# Shaping a nanobody against a stress-response barrel protein

A phenylalanine on a helix, with leucines, lysines and acidic residues nearby, was the most distinctive feature of this binding site. It belonged to a stress-response A/B barrel domain-containing protein from Bacteroidota, the target of a 118-residue nanobody. All structures and binding effects described here were computed, not measured at the bench.

Target sequence: MPQNYFMVRHIVFLKYQGLLNQADQDEVVREVKSQLELLPAIIPGIDFFEVHHVLPIDGSSPDLVIVSEFADMDALKAYLFHPAHLAFVEWNKDKCPKIAAADSLI

Starting nanobody: EVQLVESGGGLVQPGGSLTLSCAASGSTFSELDYAWYRQAPGKKRELVAGIASDGDTIYMDSVKGRFTISRDNAKNSVYLQMNSLRAEDTAVYYCAAINFGWNKFHYWGQGTLVTVSS

A model of the two together, with the target as the first chain:
Amino acid sequence: MPQNYFMVRHIVFLKYQGLLNQADQDEVVREVKSQLELLPAIIPGIDFFEVHHVLPIDGSSPDLVIVSEFADMDALKAYLFHPAHLAFVEWNKDKCPKIAAADSLI
Amino acid sequence: EVQLVESGGGLVQPGGSLTLSCAASGSTFSELDYAWYRQAPGKKRELVAGIASDGDTIYMDSVKGRFTISRDNAKNSVYLQMNSLRAEDTAVYYCAAINFGWNKFHYWGQGTLVTVSS
């Protein structure tokens, strides 16, 4: 096929649980959001990157959504393998997140 | 837990070749993504090449055409063939095992030194 003009959208939901009270969970979520927001300044090749608090509908709603866009799959893979992204992943692992991710053409 | 052991580093002249190996143990090899990173003195660690569980690869621009990453699921091993080596390729090379899925995590090997010097 000739080059498709589609970009890649990478969406990630994060949910944190296992904390004793809401104030501790809110602090973890704020800290995670802050750390994620540092990545676009460090990692090249990101066309769009925003982190948002998710509106709570019920107890199953995630806490954060990451909406990001890349020129192609190679740019997405470069982001995923970037050392700064891996450092975030390692740091975030200790917070016991539940994660769901999806990738689509746009 | 995944344990990673790199080997194959050494001293080589410019234009020479080396093959780095990374032996993985302690986890399901075929389900993980792998990558080689390198860190030169005084510099930040940077991606060299990555290989996904489905075999798709990625390379930094400066190594495209010179380096080849591969995996052998039967031997639980990842390889980096480095050809046409240059002085700027001098670094400690690290293997990483990466899960980008449900339980995002990664593990590093101990590193193997590659020195390119005449």
């Amino acid at each position: 096929m000739p080059q498709n003009y589609f970009m890649v959208r990478h969406i990630v939901f994060l949910k944190y649980q296992g904390l004793l009270n809401q104030a501790d969970q809110d602090e973890v979520v704020r800290e995670v959001k802050s750390q994620l927001e540092l990545l676009p300044a460090i990692i090249p090749g990101i066309d769009f990157f925003e982190v948002h608090h998710v509106l709570p509908i019920d107890g199953s709603s995630p806490d954060l959504v990451i909406v990001s866009e890349f020129a192609d799959m190679d740019a997405l893979k470069a982001y995923l393998f970037h050392p700064a992204h891996l450092a975030f992943v390692e740091w975030n692992k200790d917070k016991c997140p539940k994660i769901a991710a999806a990738d689509s053409l746009i | 837990e995944v344990q990673l052991v790199e080997s194959g580093g050494g001293l080589v002249q410019p234009g020479g070749s080396l093959t780095l190996s990374c032996a993985a143990s302690g986890s399901t090899f075929s389900e993980l993504d792998y990558a080689w990173y390198r860190q030169a003195p005084g510099k930040k660690r940077e991606l060299v090449a990555g290989i996904a569980s489905d075999g798709d690869t990625i390379y930094m621009d400066s190594v495209k055409g010179r380096f080849t990453i591969s995996r052998d699921n039967a031997k639980n091993s990842v390889y980096l063939q480095m050809n046409s080596l240059r002085a700027e390729d001098t670094a400690v090379y690290y293997c990483a095992a990466i899960n980008f899925g449900w339980n995002k995590f990664h593990y590093w090997g101990q590193g193997t030194l590659v020195t390119v010097s005449s």

Numbering runs sequentially along each chain and follows no antibody scheme. Each trial made one or two replacements in the parent sequence, meaning the best design so far, within the nanobody's binding loops: CDR1, CDR2 and CDR3.

Trial 1. Glycine 50 to isoleucine in CDR2 was paired with histidine 106 to arginine in CDR3. Of the two designs, the better predicted binder was the parent sequence. Neither could be placed reliably on the target, so no contacts explained the difference.

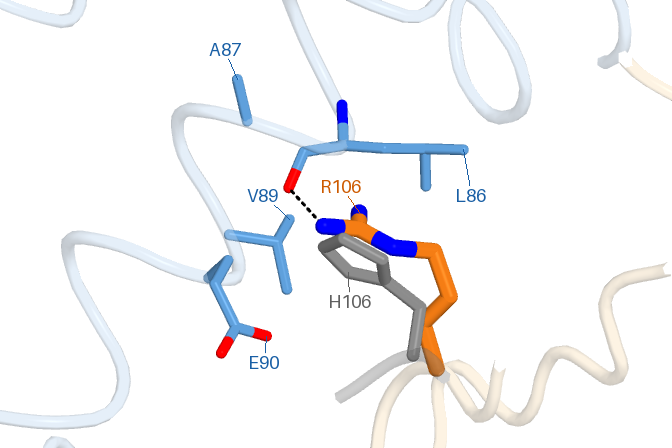
Histidine 106 to arginine, with the old side chain in gray, the new in orange, and target Leu86, Ala87, Val89 and Glu90 in blue. The close-ups each come from a single predicted structure, whose polar contacts are dashed; the text goes by what most predictions agree on, which may be fewer bonds.

Trial 2. With isoleucine 58 to methionine in CDR2, the predicted strength of binding shrank. A branched side chain became a longer, more flexible one, and the binder's position remained uncertain.

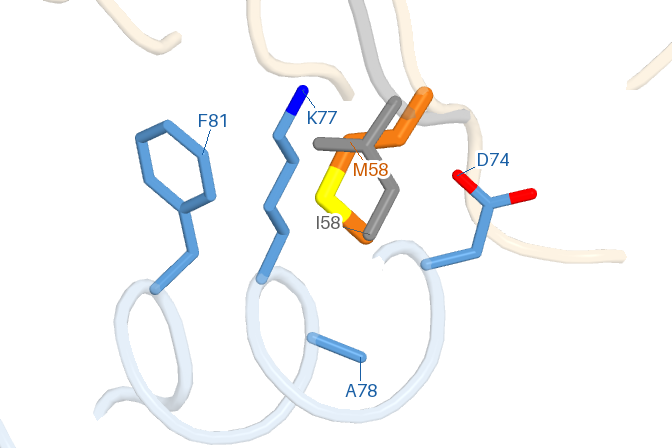
Isoleucine 58 to methionine, with target Asp74, Lys77, Ala78 and Phe81.

Trial 3. The short version for isoleucine 98 to tryptophan in CDR3 was a prediction of worse binding. Tryptophan needs much more room, but without a dependable model of the complex, crowding was only a guess.

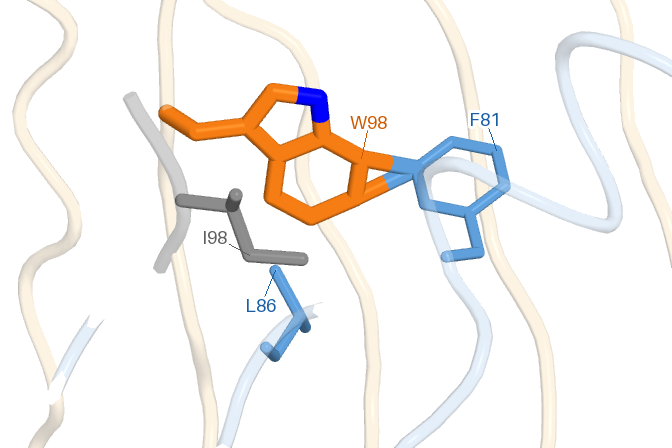
Isoleucine 98 to tryptophan, beside target Phe81 and Leu86.

Trial 4. Where phenylalanine 100 to isoleucine and phenylalanine 105 to tyrosine were made together, computed affinity slipped. CDR3 lost one aromatic ring and gained a hydroxyl on another, and still no clear binding arrangement emerged.

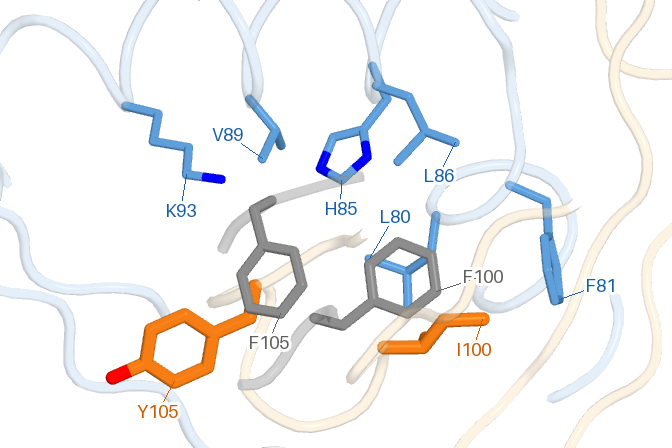
Phenylalanine 100 to isoleucine and phenylalanine 105 to tyrosine, with target Phe81, Leu86 and Lys93.

Trial 5. The alanine 35 to tyrosine variant was expected to bind less avidly than the parent sequence. A large ring replaced a methyl group in CDR1, though what it faced on the target could not be established.

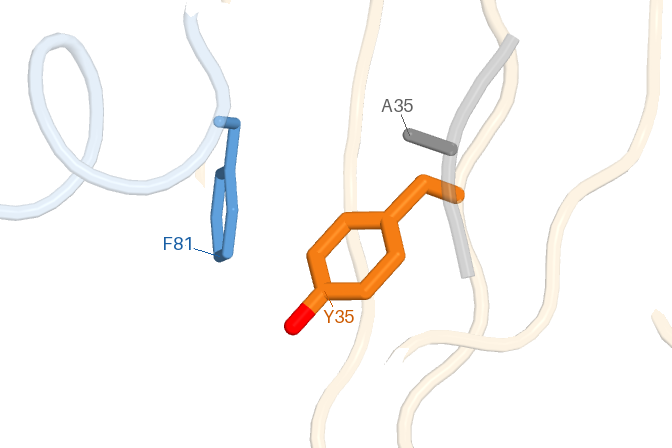
Alanine 35 to tyrosine, beside target Phe81.

Trial 6. For tyrosine 34 to tryptophan in CDR1 with phenylalanine 100 to tyrosine in CDR3, modelled binding showed a loss relative to the parent sequence. Both positions stayed aromatic but grew larger, and the binder's placement was again too uncertain to interpret.

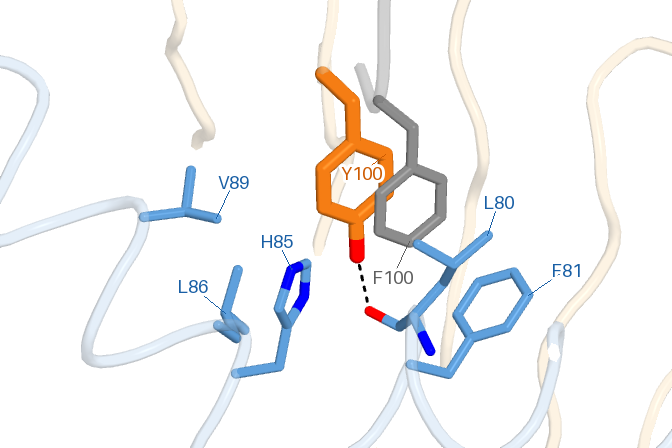
Phenylalanine 100 to tyrosine, with target Leu80, Phe81, His85 and Leu86.

Trial 7. Tryptophan 102 to proline and lysine 104 to proline came together in CDR3. Between parent sequence and variant, the better predicted binder was the variant, by far. The nanobody now took a well-defined position, with its Pro104 against target Val89 and Lys93, while its Pro102 made no lasting contact. Prolines restrict the backbone and may have steadied the loop, and removing a lysine may have eased repulsion from target Lys93. Neither replacement could be credited alone, and both were carried forward.

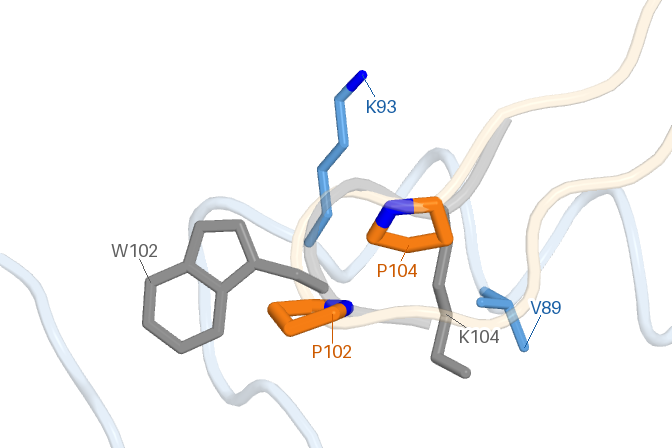
Tryptophan 102 to proline and lysine 104 to proline, with the binders superimposed beside target Val89 and Lys93.

Trial 8. With alanine 52 to glutamate in CDR2 and phenylalanine 105 to tryptophan in CDR3, predicted binding strength grew. The binder's Ala52 had made no consistent contact, whereas Glu52 formed a salt bridge with target Lys77 and rested against target Phe81. The new tryptophan only brushed target Glu90 and Lys93. The charge pair seemed the likelier contributor, although it was never tested alone. Both replacements were kept.

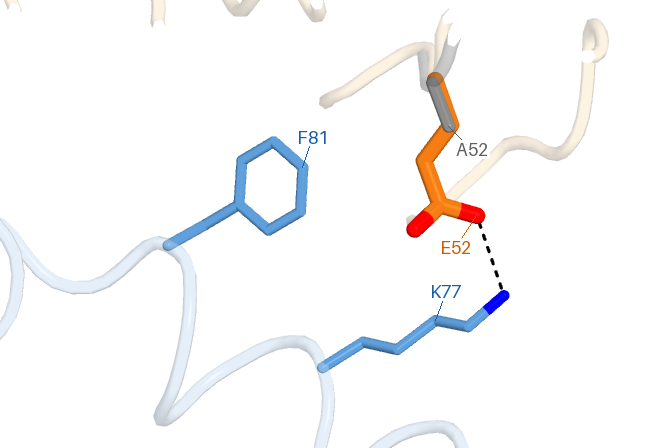
Alanine 52 to glutamate, with target Lys77 and Phe81.

Trial 9. The verdict on proline 104 to leucine was much worse predicted binding. Leucine kept the contact with target Val89 but lost the packing and backbone hydrogen bond to target Lys93. The binder's His106 also lost its hydrogen bonds to target Glu90. These wider changes suggested that proline mattered for the shape of CDR3 more than for any single contact.

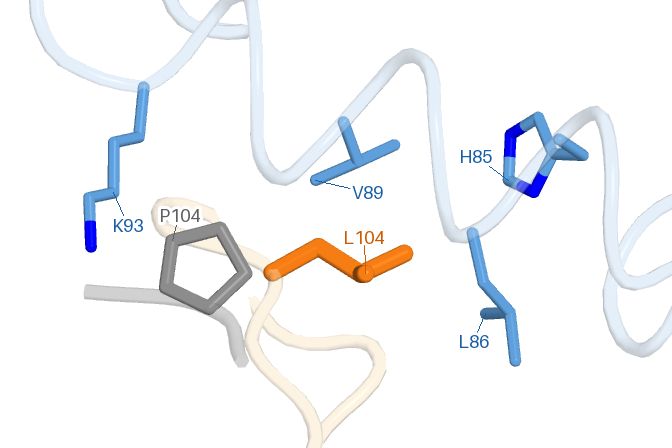
Proline 104 to leucine, with target His85, Leu86, Val89 and Lys93.

Trial 10. Where isoleucine 58 to aspartate was made, modelled affinity fell steeply. Isoleucine had lain against target Asp74 and Lys77, and its replacement put a negative charge close to that same Asp74. Repulsion and lost packing probably outweighed the new backbone hydrogen bonds between CDR3 and target Lys98.

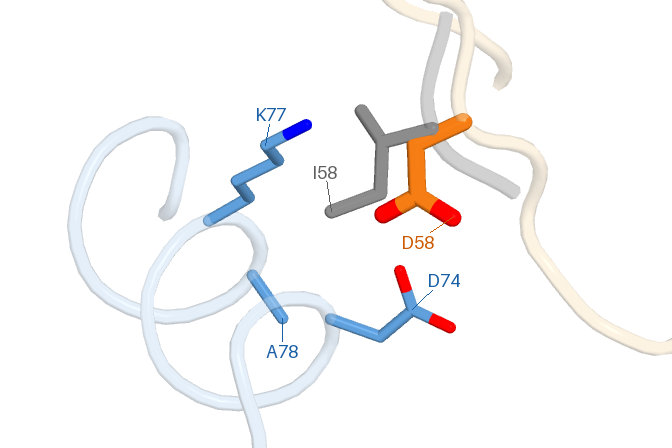
Isoleucine 58 to aspartate, with target Asp74, Lys77 and Ala78.

Trial 11. The variant combining aspartate 33 to phenylalanine in CDR1 with isoleucine 58 to tyrosine was expected to bind far less avidly than the parent sequence. Both new rings touched target Phe81, but the binder's Glu52 no longer did, and position 58 lost contact with target Asp74. The added bulk may have spoiled the fit around the target's ring.

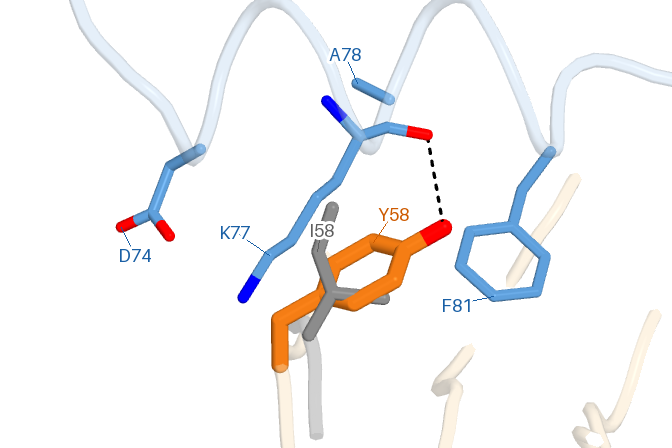
Isoleucine 58 to tyrosine, with target Asp74, Lys77, Ala78 and Phe81.

Trial 12. For aspartate 33 to tyrosine with isoleucine 98 to tyrosine, the computed result was a large loss of binding. Both original residues had packed against target Phe81, with the isoleucine also reaching target Leu86. Afterwards the nanobody had no reliable placement, perhaps because two large rings could not fit there.

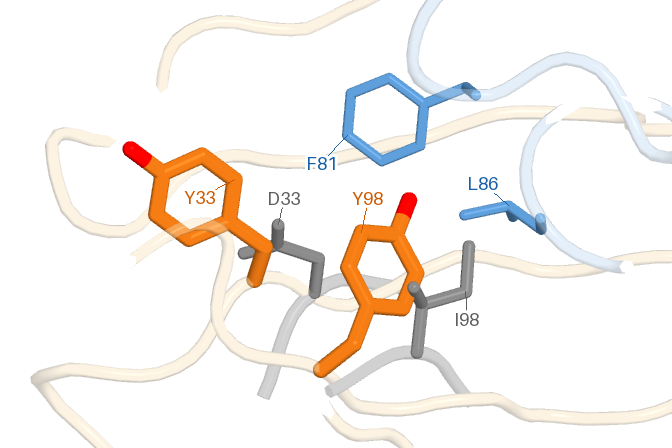
Aspartate 33 to tyrosine and isoleucine 98 to tyrosine, with target Phe81 and Leu86.

Trial 13. Tyrosine 34 to tryptophan was combined with histidine 106 to tyrosine. Of the two designs, the parent sequence was the better predicted binder. Either ring at binder position 34 only grazed target Phe81. The new tyrosine lay against target Leu86, Ala87 and Glu90, without histidine's hydrogen bonds to that glutamate. Bulk at either position could have been responsible, and the contacts did not settle which.

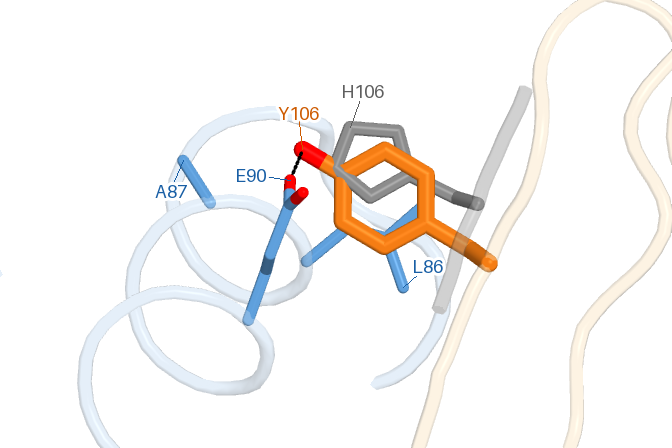
Histidine 106 to tyrosine, with target Leu86, Ala87 and Glu90.

Trial 14. With tryptophan 105 to methionine and histidine 106 to leucine, predicted binding strength persisted at about the same level. Methionine gave up tryptophan's faint contacts, and leucine touched target Leu86 but not Glu90. New contacts may have compensated, as the binder's Tyr37 met target Leu86 and its Phe100 engaged target His85 and Lys98. The parent sequence was retained.

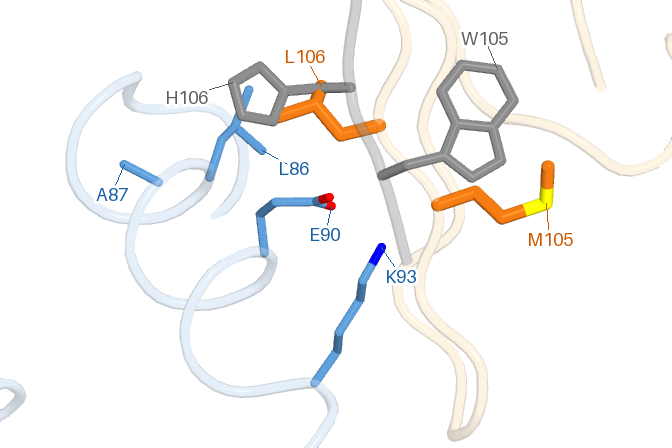
Tryptophan 105 to methionine and histidine 106 to leucine, with target Leu86, Glu90 and Lys93.

Trial 15. In short, isoleucine 58 to glutamate with phenylalanine 100 to isoleucine meant much worse predicted binding. The original residues had covered target Asp74 and Lys77, and target Phe81 and Leu86, respectively. The variant could not be positioned with confidence, so charge repulsion and the missing ring remained only plausible causes.

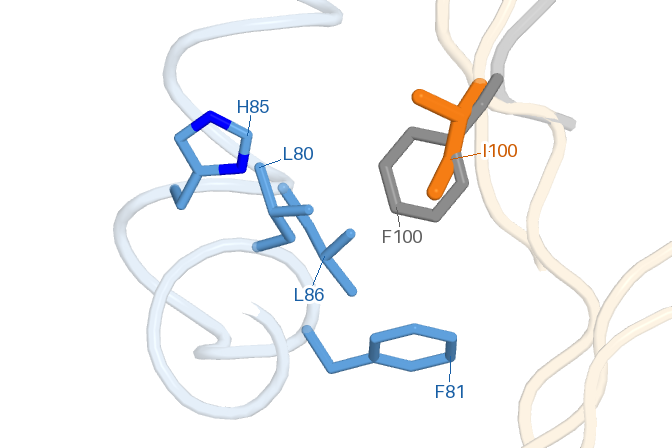
Phenylalanine 100 to isoleucine, with the binders superimposed beside target Leu80, Phe81, His85 and Leu86.

Trial 16. Where histidine 106 to serine was made, computed affinity was roughly preserved, and the parent sequence stayed. Serine only skimmed target Leu86 and Glu90, while the binder gained contacts elsewhere with target Leu86, Lys98 and Ile99. Histidine's hydrogen bonds therefore appeared dispensable.

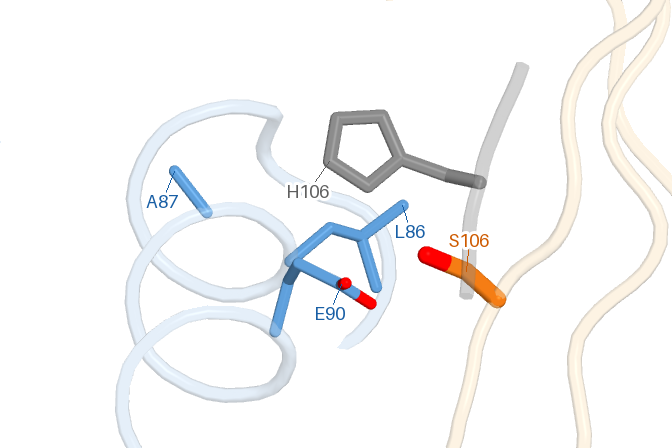
Histidine 106 to serine, with target Leu86, Ala87 and Glu90.

Trial 17. The histidine 106 to valine variant was expected to bind more avidly than the parent sequence, and it was carried forward. Valine lost the hydrogen bonds but kept the packing against both target Leu86 and Glu90, which neither leucine nor serine had fully done. Elsewhere, the binder's Tyr37 met target Leu86 and its Phe100 engaged target His85 and Lys98, while links to target Asp74 and Lys93 disappeared. A compact, branched side chain seemed to suit this helix surface.

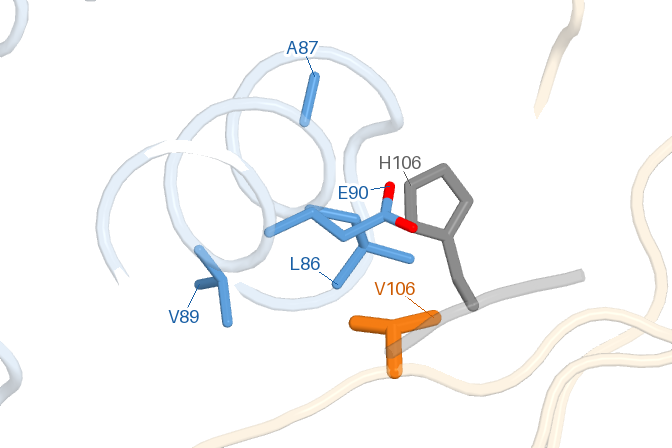
Histidine 106 to valine, with target Leu86, Ala87, Val89 and Glu90.

Trial 18. For glycine 101 to aspartate in CDR3, predicted binding showed a loss relative to the parent sequence. A glancing contact with target Lys98 became a salt bridge. However, the binder's Pro102 left target Ile99, and its Asn103 lost a backbone hydrogen bond with target Lys98. Glycine may have allowed a loop shape worth more than the added charge pair.

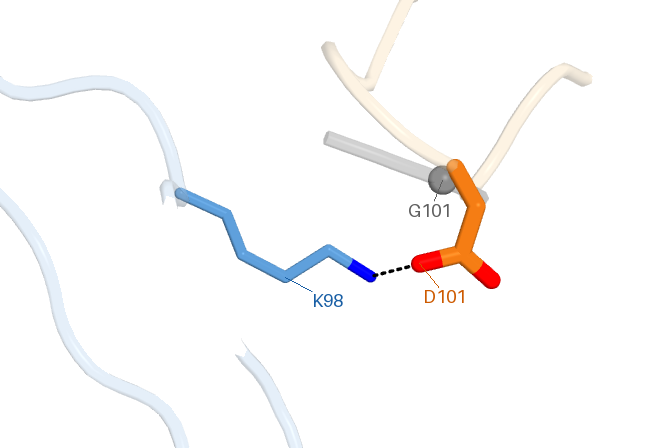
Glycine 101 to aspartate, beside target Lys98.

The best design overall came from trial 17 and was predicted to bind far better than the start. It carried alanine 52 to glutamate, tryptophan 102 to proline, lysine 104 to proline, phenylalanine 105 to tryptophan and histidine 106 to valine.

Final nanobody: EVQLVESGGGLVQPGGSLTLSCAASGSTFSELDYAWYRQAPGKKRELVAGIESDGDTIYMDSVKGRFTISRDNAKNSVYLQMNSLRAEDTAVYYCAAINFGPNPWVYWGQGTLVTVSS

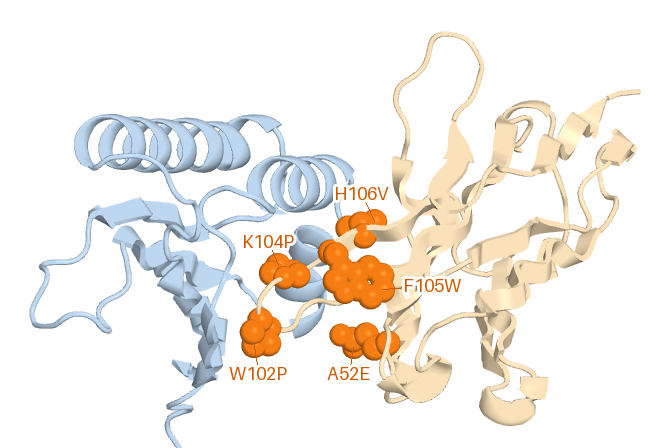
The whole final complex, with the target in pale blue, the binder in pale orange, and side chains that differ from the start as orange spheres.

The predictions favored a close, largely hydrophobic fit around target Phe81 and Leu86. The binder's Ile98 and Phe100 touched both. Its Asp33, Ala35 and framework Leu47 helped surround the phenylalanine, while its framework Tyr37 and Trp108, along with a compact valine at 106, covered the leucine. Nearby, target Lys77 was met by two acidic binder residues, Glu52 and Asp56, and by the uncharged, branched Ile58. In CDR3, the models favored glycine at 101 and prolines at 102 and 104, in a loop that lay against target Val89 and Ile99 and formed backbone hydrogen bonds with target Lys98.

The predictions argued against a negative charge at binder position 58, next to target Asp74, and against extra aromatic bulk around target Phe81, although several of those rings were tested only in pairs. They also favored keeping the binder's Gly101 and Pro104: even a new salt bridge did not pay off when neighboring loop contacts were lost with it.